# Substitutions in a minibinder against a BPM/SPOP BACK domain-containing protein

The starting design was a 78-residue helical minibinder that laid helices 3, 4 and 5 against a mostly helical target, a BPM/SPOP BACK domain-containing protein from the BOP clade. All structures and outcomes here were computed, and none was measured in a laboratory.

Target sequence: MVATNLALAEQHRCHQLKEACFKFLIDSPSNIESMVESDGYEHLKTSCPSVLNELAARLLPHETKAAKQITMALSVPP

Starting design: MSKLLEILAKHLGKETAEKLIEEAEKSAKGRRALKIFDKYAEESEEDFGKSTVAAFAFAIFMATGNKRILREVLRKIR

Folding the sequences together gives this model.
Amino acid sequence: MVATNLALAEQHRCHQLKEACFKFLIDSPSNIESMVESDGYEHLKTSCPSVLNELAARLLPHETKAAKQITMALSVPP
Amino acid sequence: MSKLLEILAKHLGKETAEKLIEEAEKSAKGRRALKIFDKYAEESEEDFGKSTVAAFAFAIFMATGNKRILREVLRKIR
């Protein structure tokens, strides 16, 4: 559902859909839990892994420095 | 005690906070994340709220694959 929409948004470069998906996920921890446990998550992980790095960064209040450091340090695949 | 552990315990309880840190120490990527988030906690404690706790837990999940600890954390900060 959201994992599938996020993969489609990334693959089709649909910026507005991608931002809506991120907002949905960030608004509630339950949404993140549901995404990770969904059927679509494995597809998202294999086809668009950099999106997961972006999600981690967006959960941080200071998106500029801390997000970049965490993305680089975790070496979460782009 | 480390500042990161203190803040995590405030949001998650001591037991869950310790589990998350223990999980982070199992891998090089997790230990790197631990170091960066610990520095962030010391520099910007007032910005280290629920979304930052979620970011840390998600980063550890991506480093280790452990969905169980991620689920536990997300449910506690709901």
């Amino acid at each position: 559902m959201v994992a599938t929409n996020l993969a489609l948004a990334e693959q089709h470069r649909c910026h507005q859909l991608k931002e809506a998906c991120f907002k949905f996920l960030i608004d509630s921890p339950s949404n993140i839990e549901s995404m990770v446990e969904s059927d679509g998550y494995e597809h998202l992980k294999t086809s668009c892994p950099s999106v997961l790095n972006e999600l981690a960064a967006r959960l941080l209040p200071h998106e500029t420095k801390a997000a970049k450091q965490i993305t680089m340090a975790l070496s979460v695949p782009p | 005690m480390s500042k990161l552990l203190e803040i995590l315990a405030k949001h998650l309880g001591k037991e869950t906070a310790e589990k998350l840190i223990e999980e982070a120490e199992k891998s090089a990527k997790g230990r790197r994340a631990l170091k960066i988030f610990d520095k962030y906690a010391e520099e910007s404690e007032e910005d280290f709220g629920k979304s930052t706790v979620a970011a840390f837990a998600f980063a550890i999940f991506m480093a280790t694959g452990n969905k169980r600890i991620l689920r536990e954390v997300l449910r506690k900060i709901r």

Helix 3 covered the target's Ala66 and Ile70, helix 4 its nonpolar patch around Leu55 and Leu59, and helix 5 the stretch from Pro29 to Glu37. Each trial was compared with the parent sequence, the best design up to that point.

## Trial 1

Tyrosine was put in place of Phe37, which lay against the target's Leu60 and Ile70. Computed binding went down. Tyr37 kept only Ile70, suggesting that its hydroxyl suited this nonpolar spot poorly.

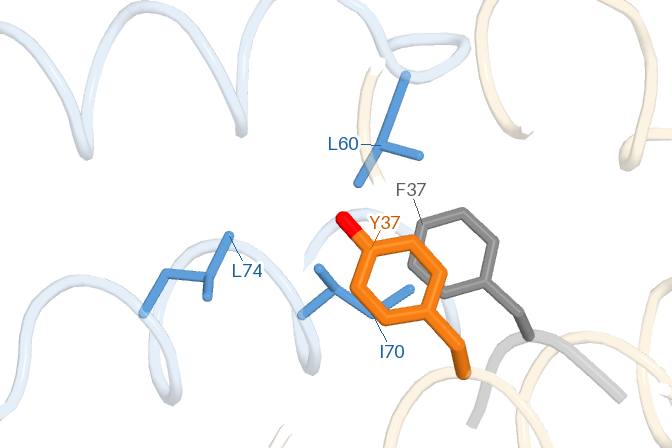
Tyrosine in place of Phe37 near target Leu60, Ile70 and Leu74, with the old side chain gray, the new one orange and target residues blue. Only one of the repeated predictions is pictured each time, with dashes for its possible hydrogen bonds; the discussion ignores those that don't recur across predictions.

## Trial 2

This variant had arginine in place of Ser51, tyrosine in place of Phe61 and glutamine in place of Arg78. On the target, Ser51 had hydrogen-bonded to Leu59's backbone, Phe61 touched Val36 and Tyr41, and Arg78 grazed Pro29 and Ser30.

The set was predicted to strengthen binding and became the parent sequence. Arg51 reached the target's Ile26 and bonded to its backbone from Arg58 to Leu60, Tyr61 hydrogen-bonded to Tyr41, and Gln78 rested on Ser30. The added hydrogen bonds may have helped, though no substitution could be credited alone.

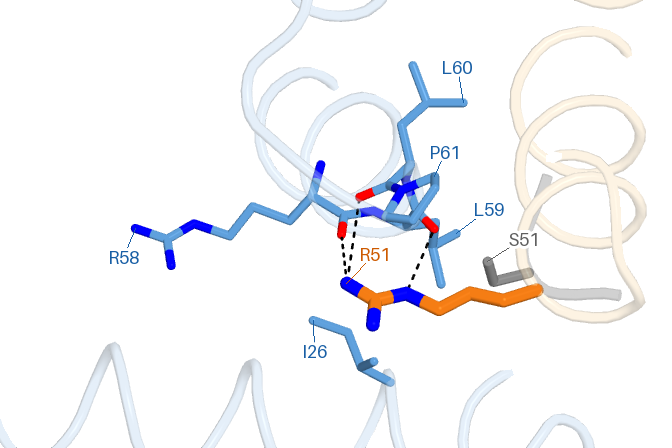
Arginine in place of Ser51, with target Ile26 and Arg58 through Pro61.

## Trial 3

Serine in place of Ile77, which rested on the target's Pro29, gave a poorer predicted binder. Ser77 still touched the proline but probably offered too little nonpolar surface, and neighboring Gln78 left target Ser30.

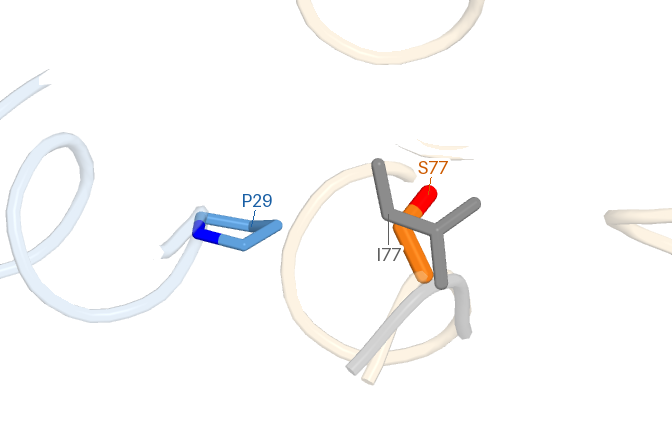
Serine in place of Ile77, with target Pro29.

## Trial 4

Proline went in place of Ala33, glutamate in place of Leu74 and methionine in place of Ile77. Ala33 had grazed the target's Ile70, Leu74 covered its Pro29, Ile32 and Glu33, and Ile77 touched Pro29.

Computed binding fell sharply, and the binder could not be placed reliably. Proline might have disrupted helix 3, or glutamate might have been repelled by target Glu33.

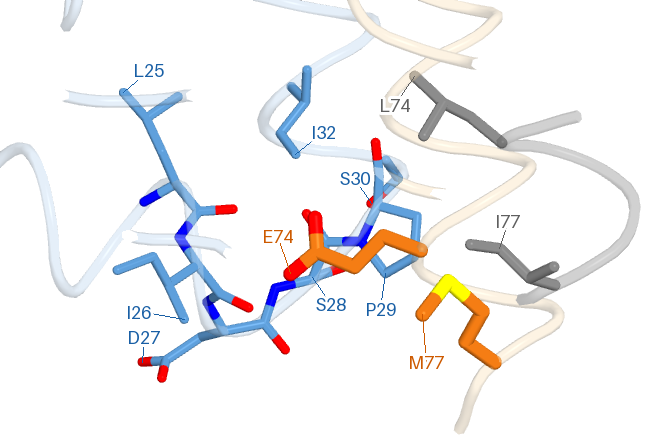
Glutamate in place of Leu74 and methionine in place of Ile77, laid onto the earlier pose near target Leu25 through Ser30 and Ile32.

## Trial 5

Lysine was tried in place of Arg51, which touched the target's Ile26 and Leu59 and bonded to nearby backbone. Predicted binding hardly changed, and arginine stayed. Lys51 kept only its packing on Leu59, so those hydrogen bonds seemed dispensable, or were offset by new helix 3 contacts with target Val76 and Pro77.

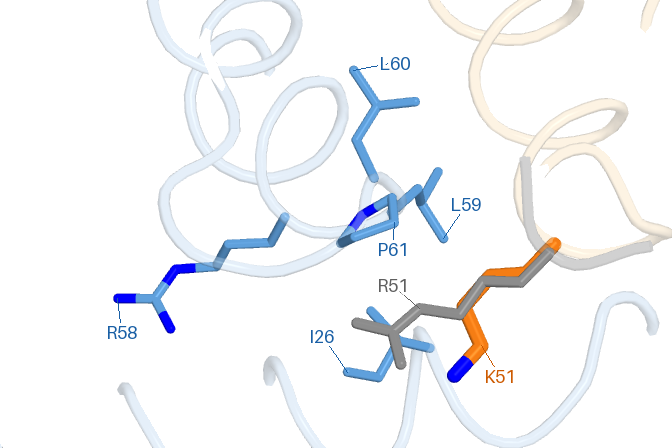
Lysine in place of Arg51, with target Ile26 and Arg58 through Pro61.

## Trial 6

Leucine was placed at both Phe37 and Phe58, with isoleucine in place of Gln78. On the target, Phe37 had touched Leu60 and Ile70, Phe58 spanned Ile32, Leu52, Leu55, Ala56 and Leu59, and Gln78 met Ser30.

This was a far poorer predicted binder. Although Ile78 added target Pro29, Leu37 kept only Ile70, and Leu58 only Leu55 and Ala56. The smaller side chains plausibly left the nonpolar surface underfilled.

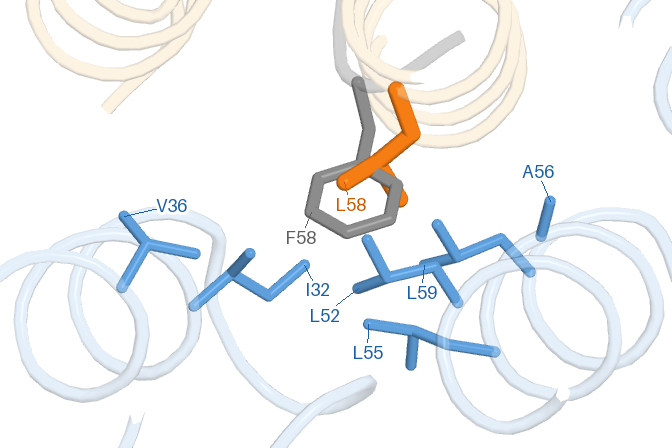
Leucine in place of Phe58, with target Ile32, Val36, Leu52, Leu55, Ala56 and Leu59.

## Trial 7

With leucine in place of Tyr40, which lay on the target's Ala66, computed binding stayed about level. Leu40 only brushed Leu60 and Ala66, so the ring appeared to add little in this background. Tyrosine was retained.

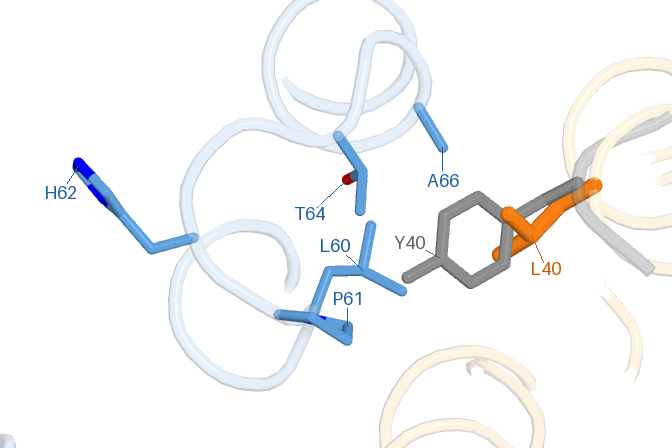
Leucine in place of Tyr40, with target Leu60, Pro61, His62, Thr64 and Ala66.

## Trial 8

Tryptophan was put in place of Arg71, which lay against the target's Glu33 and formed a salt bridge with Glu37. The substitution was predicted to weaken binding greatly. Trp71 hydrogen-bonded to Glu37 but could not pair with its charge, and the binder's Lys67 and Leu70 lost target Val36, perhaps displaced by the bulky ring.

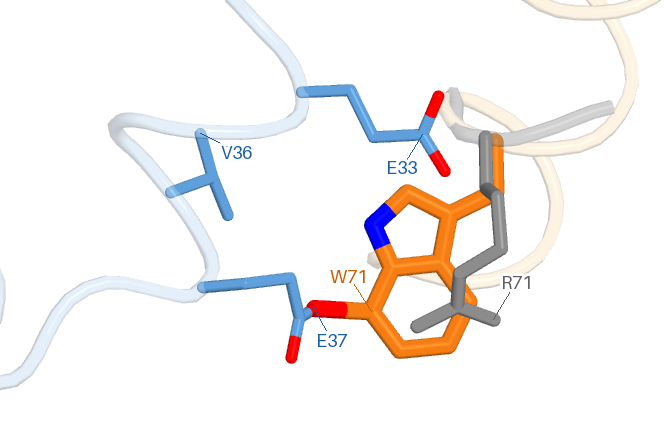
Tryptophan in place of Arg71, with target Glu33, Val36 and Glu37.

## Trial 9

The substitutions were asparagine in place of Lys29, serine in place of Arg51 and arginine in place of Gln78. Lys29 had skimmed the target's C-terminal end, Arg51 reached Ile26 and the backbone around Leu59, and Gln78 touched Ser30.

Computed binding dropped steeply. Asn29 made no lasting contact, Ser51 kept only its bond to Leu59's backbone, and Arg78 hydrogen-bonded to Ser30. Lost reach at positions 29 and 51 was one possible cause.

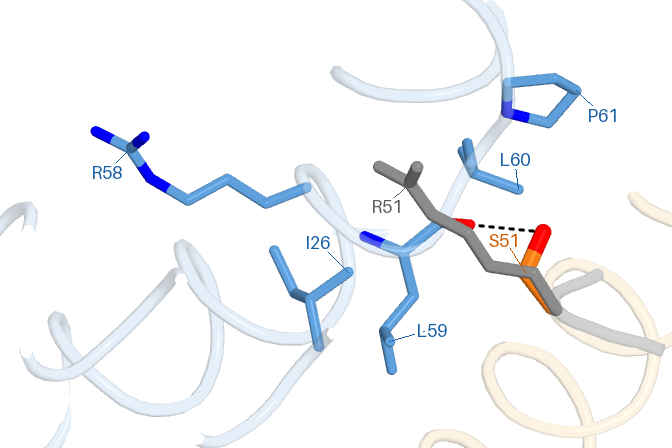
Serine in place of Arg51, with target Ile26 and Arg58 through Pro61.

## Trial 10

Glutamate went in place of Lys39, which sat close to the target's Lys65. Computed binding went up, and the substitution joined the parent sequence. Glu39 only grazed target Gln69 in this model, so the likely benefit was relief of repulsion between positive charges.

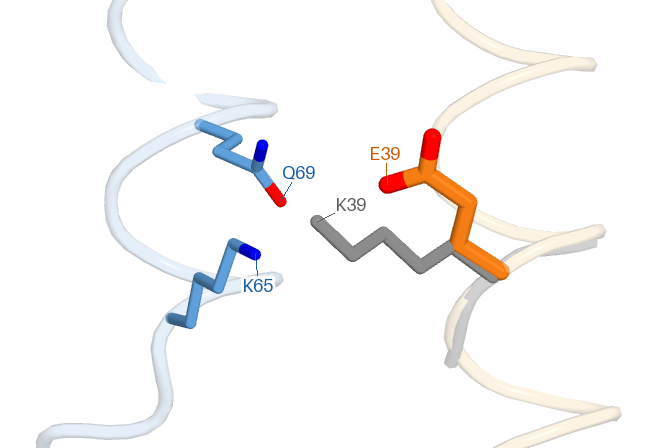
Glutamate in place of Lys39, with target Lys65 and Gln69.

## Trial 11

Proline in place of Thr52, by then only brushing the target's Leu60, made a better predicted binder and was carried forward. Pro52 packed against Leu60, while Arg51 traded its contacts with target Arg58 and Leu59 for a salt bridge with Asp27. Proline is often tolerated early in a helix, and here it may have supplied a rigid nonpolar contact.

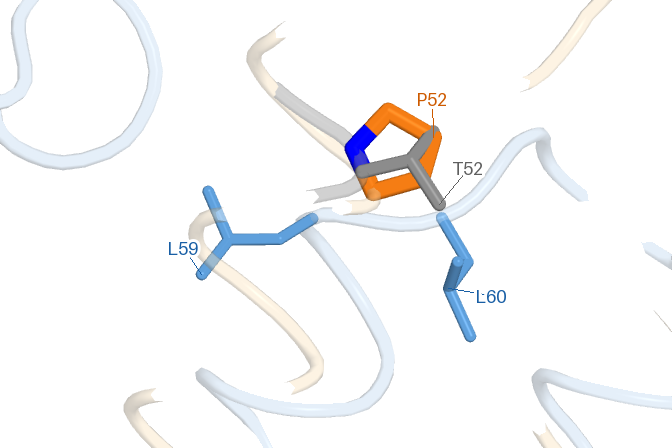
Proline in place of Thr52, with target Leu59 and Leu60.

## Trial 12

Methionine was tried in place of Ile36, which nestled against the target's Ala66, Gln69 and Ile70. Computed binding went far down. Met36 kept Ile70 but shifted toward Ala73, and the binder's Lys29 and Met62 lost target Leu74. The longer chain probably fitted this site less closely.

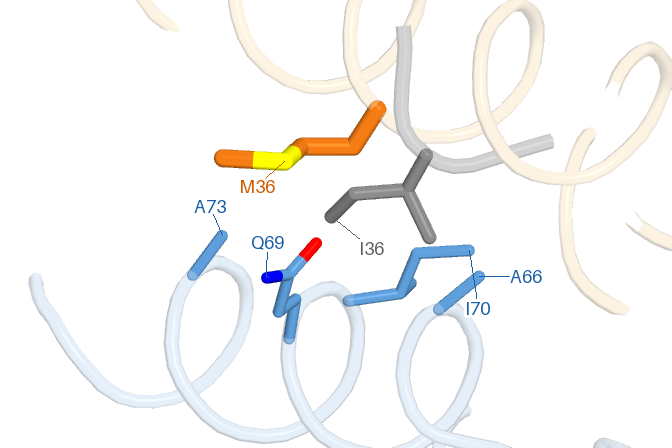
Methionine in place of Ile36, with target Ala66, Gln69, Ile70 and Ala73.

## Trial 13

Leucine in place of Tyr40, still lying on the target's Ala66, was tested in the newer parent sequence. This time it was predicted to weaken binding. Leu40 also touched Ala66, so the contacts did not explain the difference from trial 7.

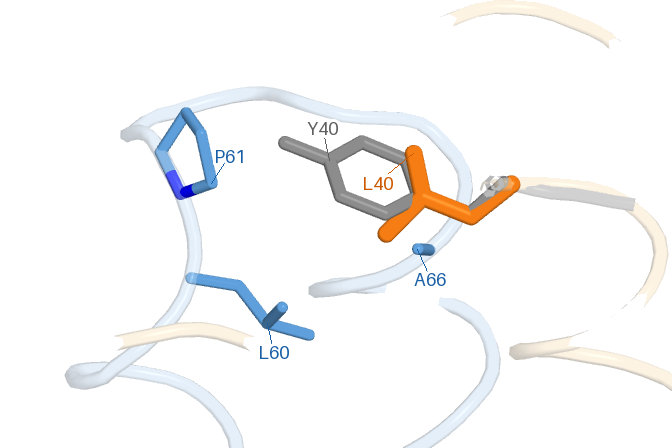
Leucine in place of Tyr40, with target Leu60, Pro61 and Ala66.

## Trial 14

Leucine went in place of Ile36, the residue against the target's Ala66, Gln69 and Ile70. The result was a much poorer predicted binder. Leu36 held only Ile70, and the same contacts with target Leu74 vanished as with methionine. Since leucine and isoleucine are isomers, branching close to the backbone seemed to matter more than size.

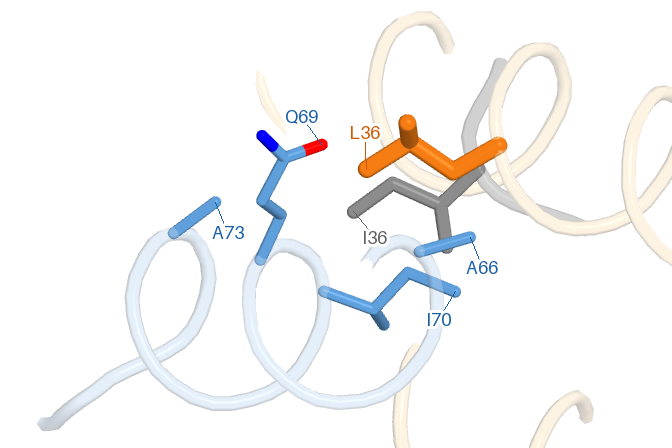
Leucine in place of Ile36, with target Ala66, Gln69, Ile70 and Ala73.

## Trial 15

This variant carried asparagine in place of Ala54, phenylalanine in place of Leu70 and glutamine in place of Arg71. These residues had respectively grazed the target's Leu59, touched Val36, and engaged Glu33 and Glu37.

Together the substitutions were predicted to weaken binding markedly. Asn54 lay on Leu59, Phe70 moved to Ile32, and Gln71 only hydrogen-bonded to Glu37. Lost charge pairing and altered packing could both have contributed.

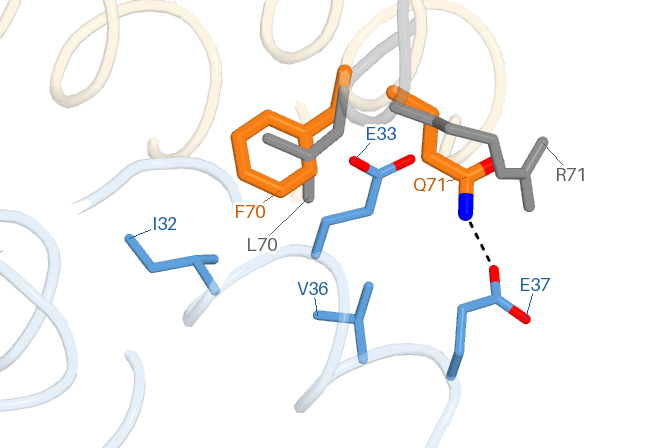
Glutamine in place of Arg71 and phenylalanine in place of Leu70, with target Ile32, Glu33, Val36 and Glu37.

## Trial 16

Lysine was placed at both Arg32 and Arg51, with arginine in place of Ala59. On the target, Arg32 had brushed Ala73 and Val76, Arg51 held Ile26 and Asp27, and Ala59 touched Ile70.

Computed binding declined. Lys32 bonded to the target's Ala73 backbone and Arg59 to Asn53 and the Leu74 backbone, but Lys51 lacked the salt bridge and Ile36 lost Ala66 and Gln69. The bulky Arg59 may have crowded helix 3 out of position.

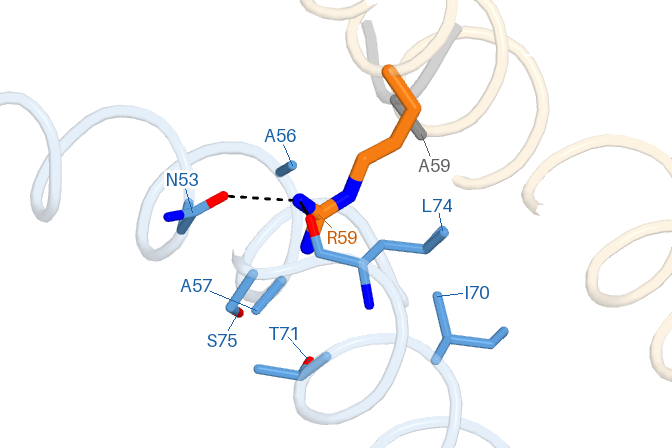
Arginine in place of Ala59, with target Asn53, Ala56, Ala57, Ile70, Thr71, Leu74 and Ser75.

## Trial 17

Isoleucine in place of the binder's Leu70, which rested on the target's Val36, sent computed binding sharply down. The new residue made no persistent contact, and Arg71 slipped off target Glu33. Leucine's branching farther from the backbone apparently suited Val36 better.

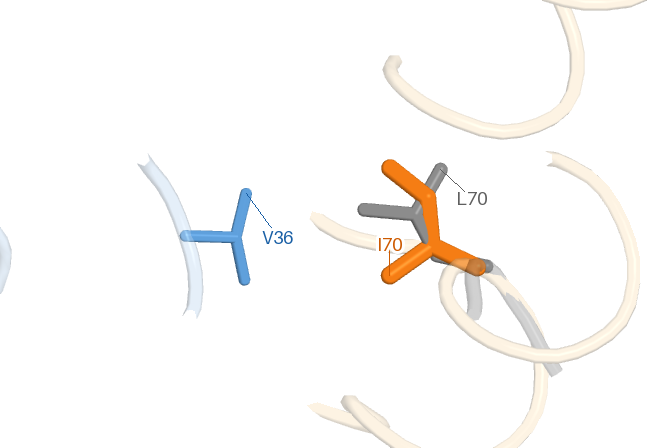
Isoleucine in place of Leu70, with target Val36.

## Trial 18

Leucine went in place of Tyr40, aspartate in place of Ser44 and glutamate in place of Met62. Tyr40 had touched the target's Ala66, Ser44 had no regular partner, and Met62 lay against Leu52 and Leu74.

The combination was a far poorer predicted binder. Leu40 kept Ala66 and Asp44 stayed unengaged. Glu62 lost target Leu74 and hydrogen-bonded to Tyr41, while Tyr61 lost its own bond there. A charge among nonpolar residues probably added to the cost of Leu40 seen in trial 13.

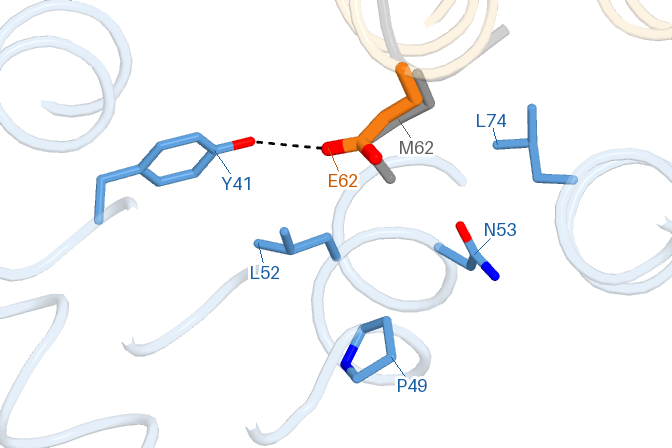
Glutamate in place of Met62, with target Tyr41, Pro49, Leu52, Asn53 and Leu74.

## The final design and the target's preferences

The best design came from trial 11 and carried Glu39, Arg51, Pro52, Tyr61 and Gln78. It was a far better predicted binder than the start, with a confidently modelled interface in which Glu39 formed a salt bridge with target Lys65.

Final design: MSKLLEILAKHLGKETAEKLIEEAEKSAKGRRALKIFDEYAEESEEDFGKRPVAAFAFAIYMATGNKRILREVLRKIQ

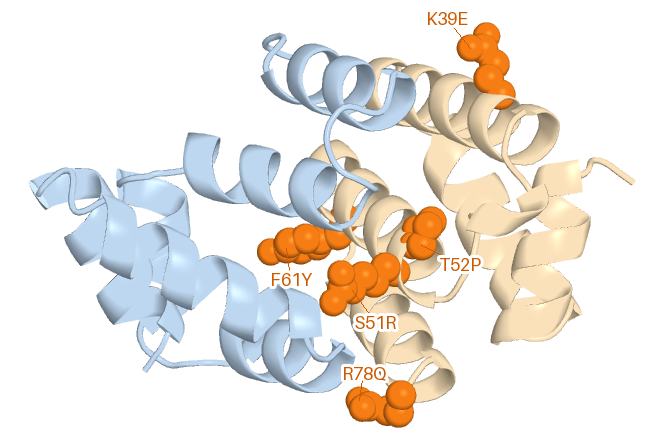
The final complex, with the target pale blue, the binder pale orange and side chains differing from the start as orange spheres.

The predictions favored closely fitted nonpolar side chains: Ile36 and Phe37 on the target's Ile70, Pro52 on Leu60, Leu70 on Val36 and Ile77 on Pro29, with Tyr40 kept over Ala66. Around these they favored complementary charges, with Glu39 facing target Lys65 and Arg71 facing Glu37. Combined substitutions gave less direct support for Phe58, Met62 and Leu74 on the nonpolar surface, a small residue at 59 and a long basic one at 51.

They disfavored a positive charge beside target Lys65, polar groups in the nonpolar contacts, and the loss of the charge at binder position 71. Even exchanging leucine and isoleucine at binder position 36 or 70 was predicted to weaken binding greatly.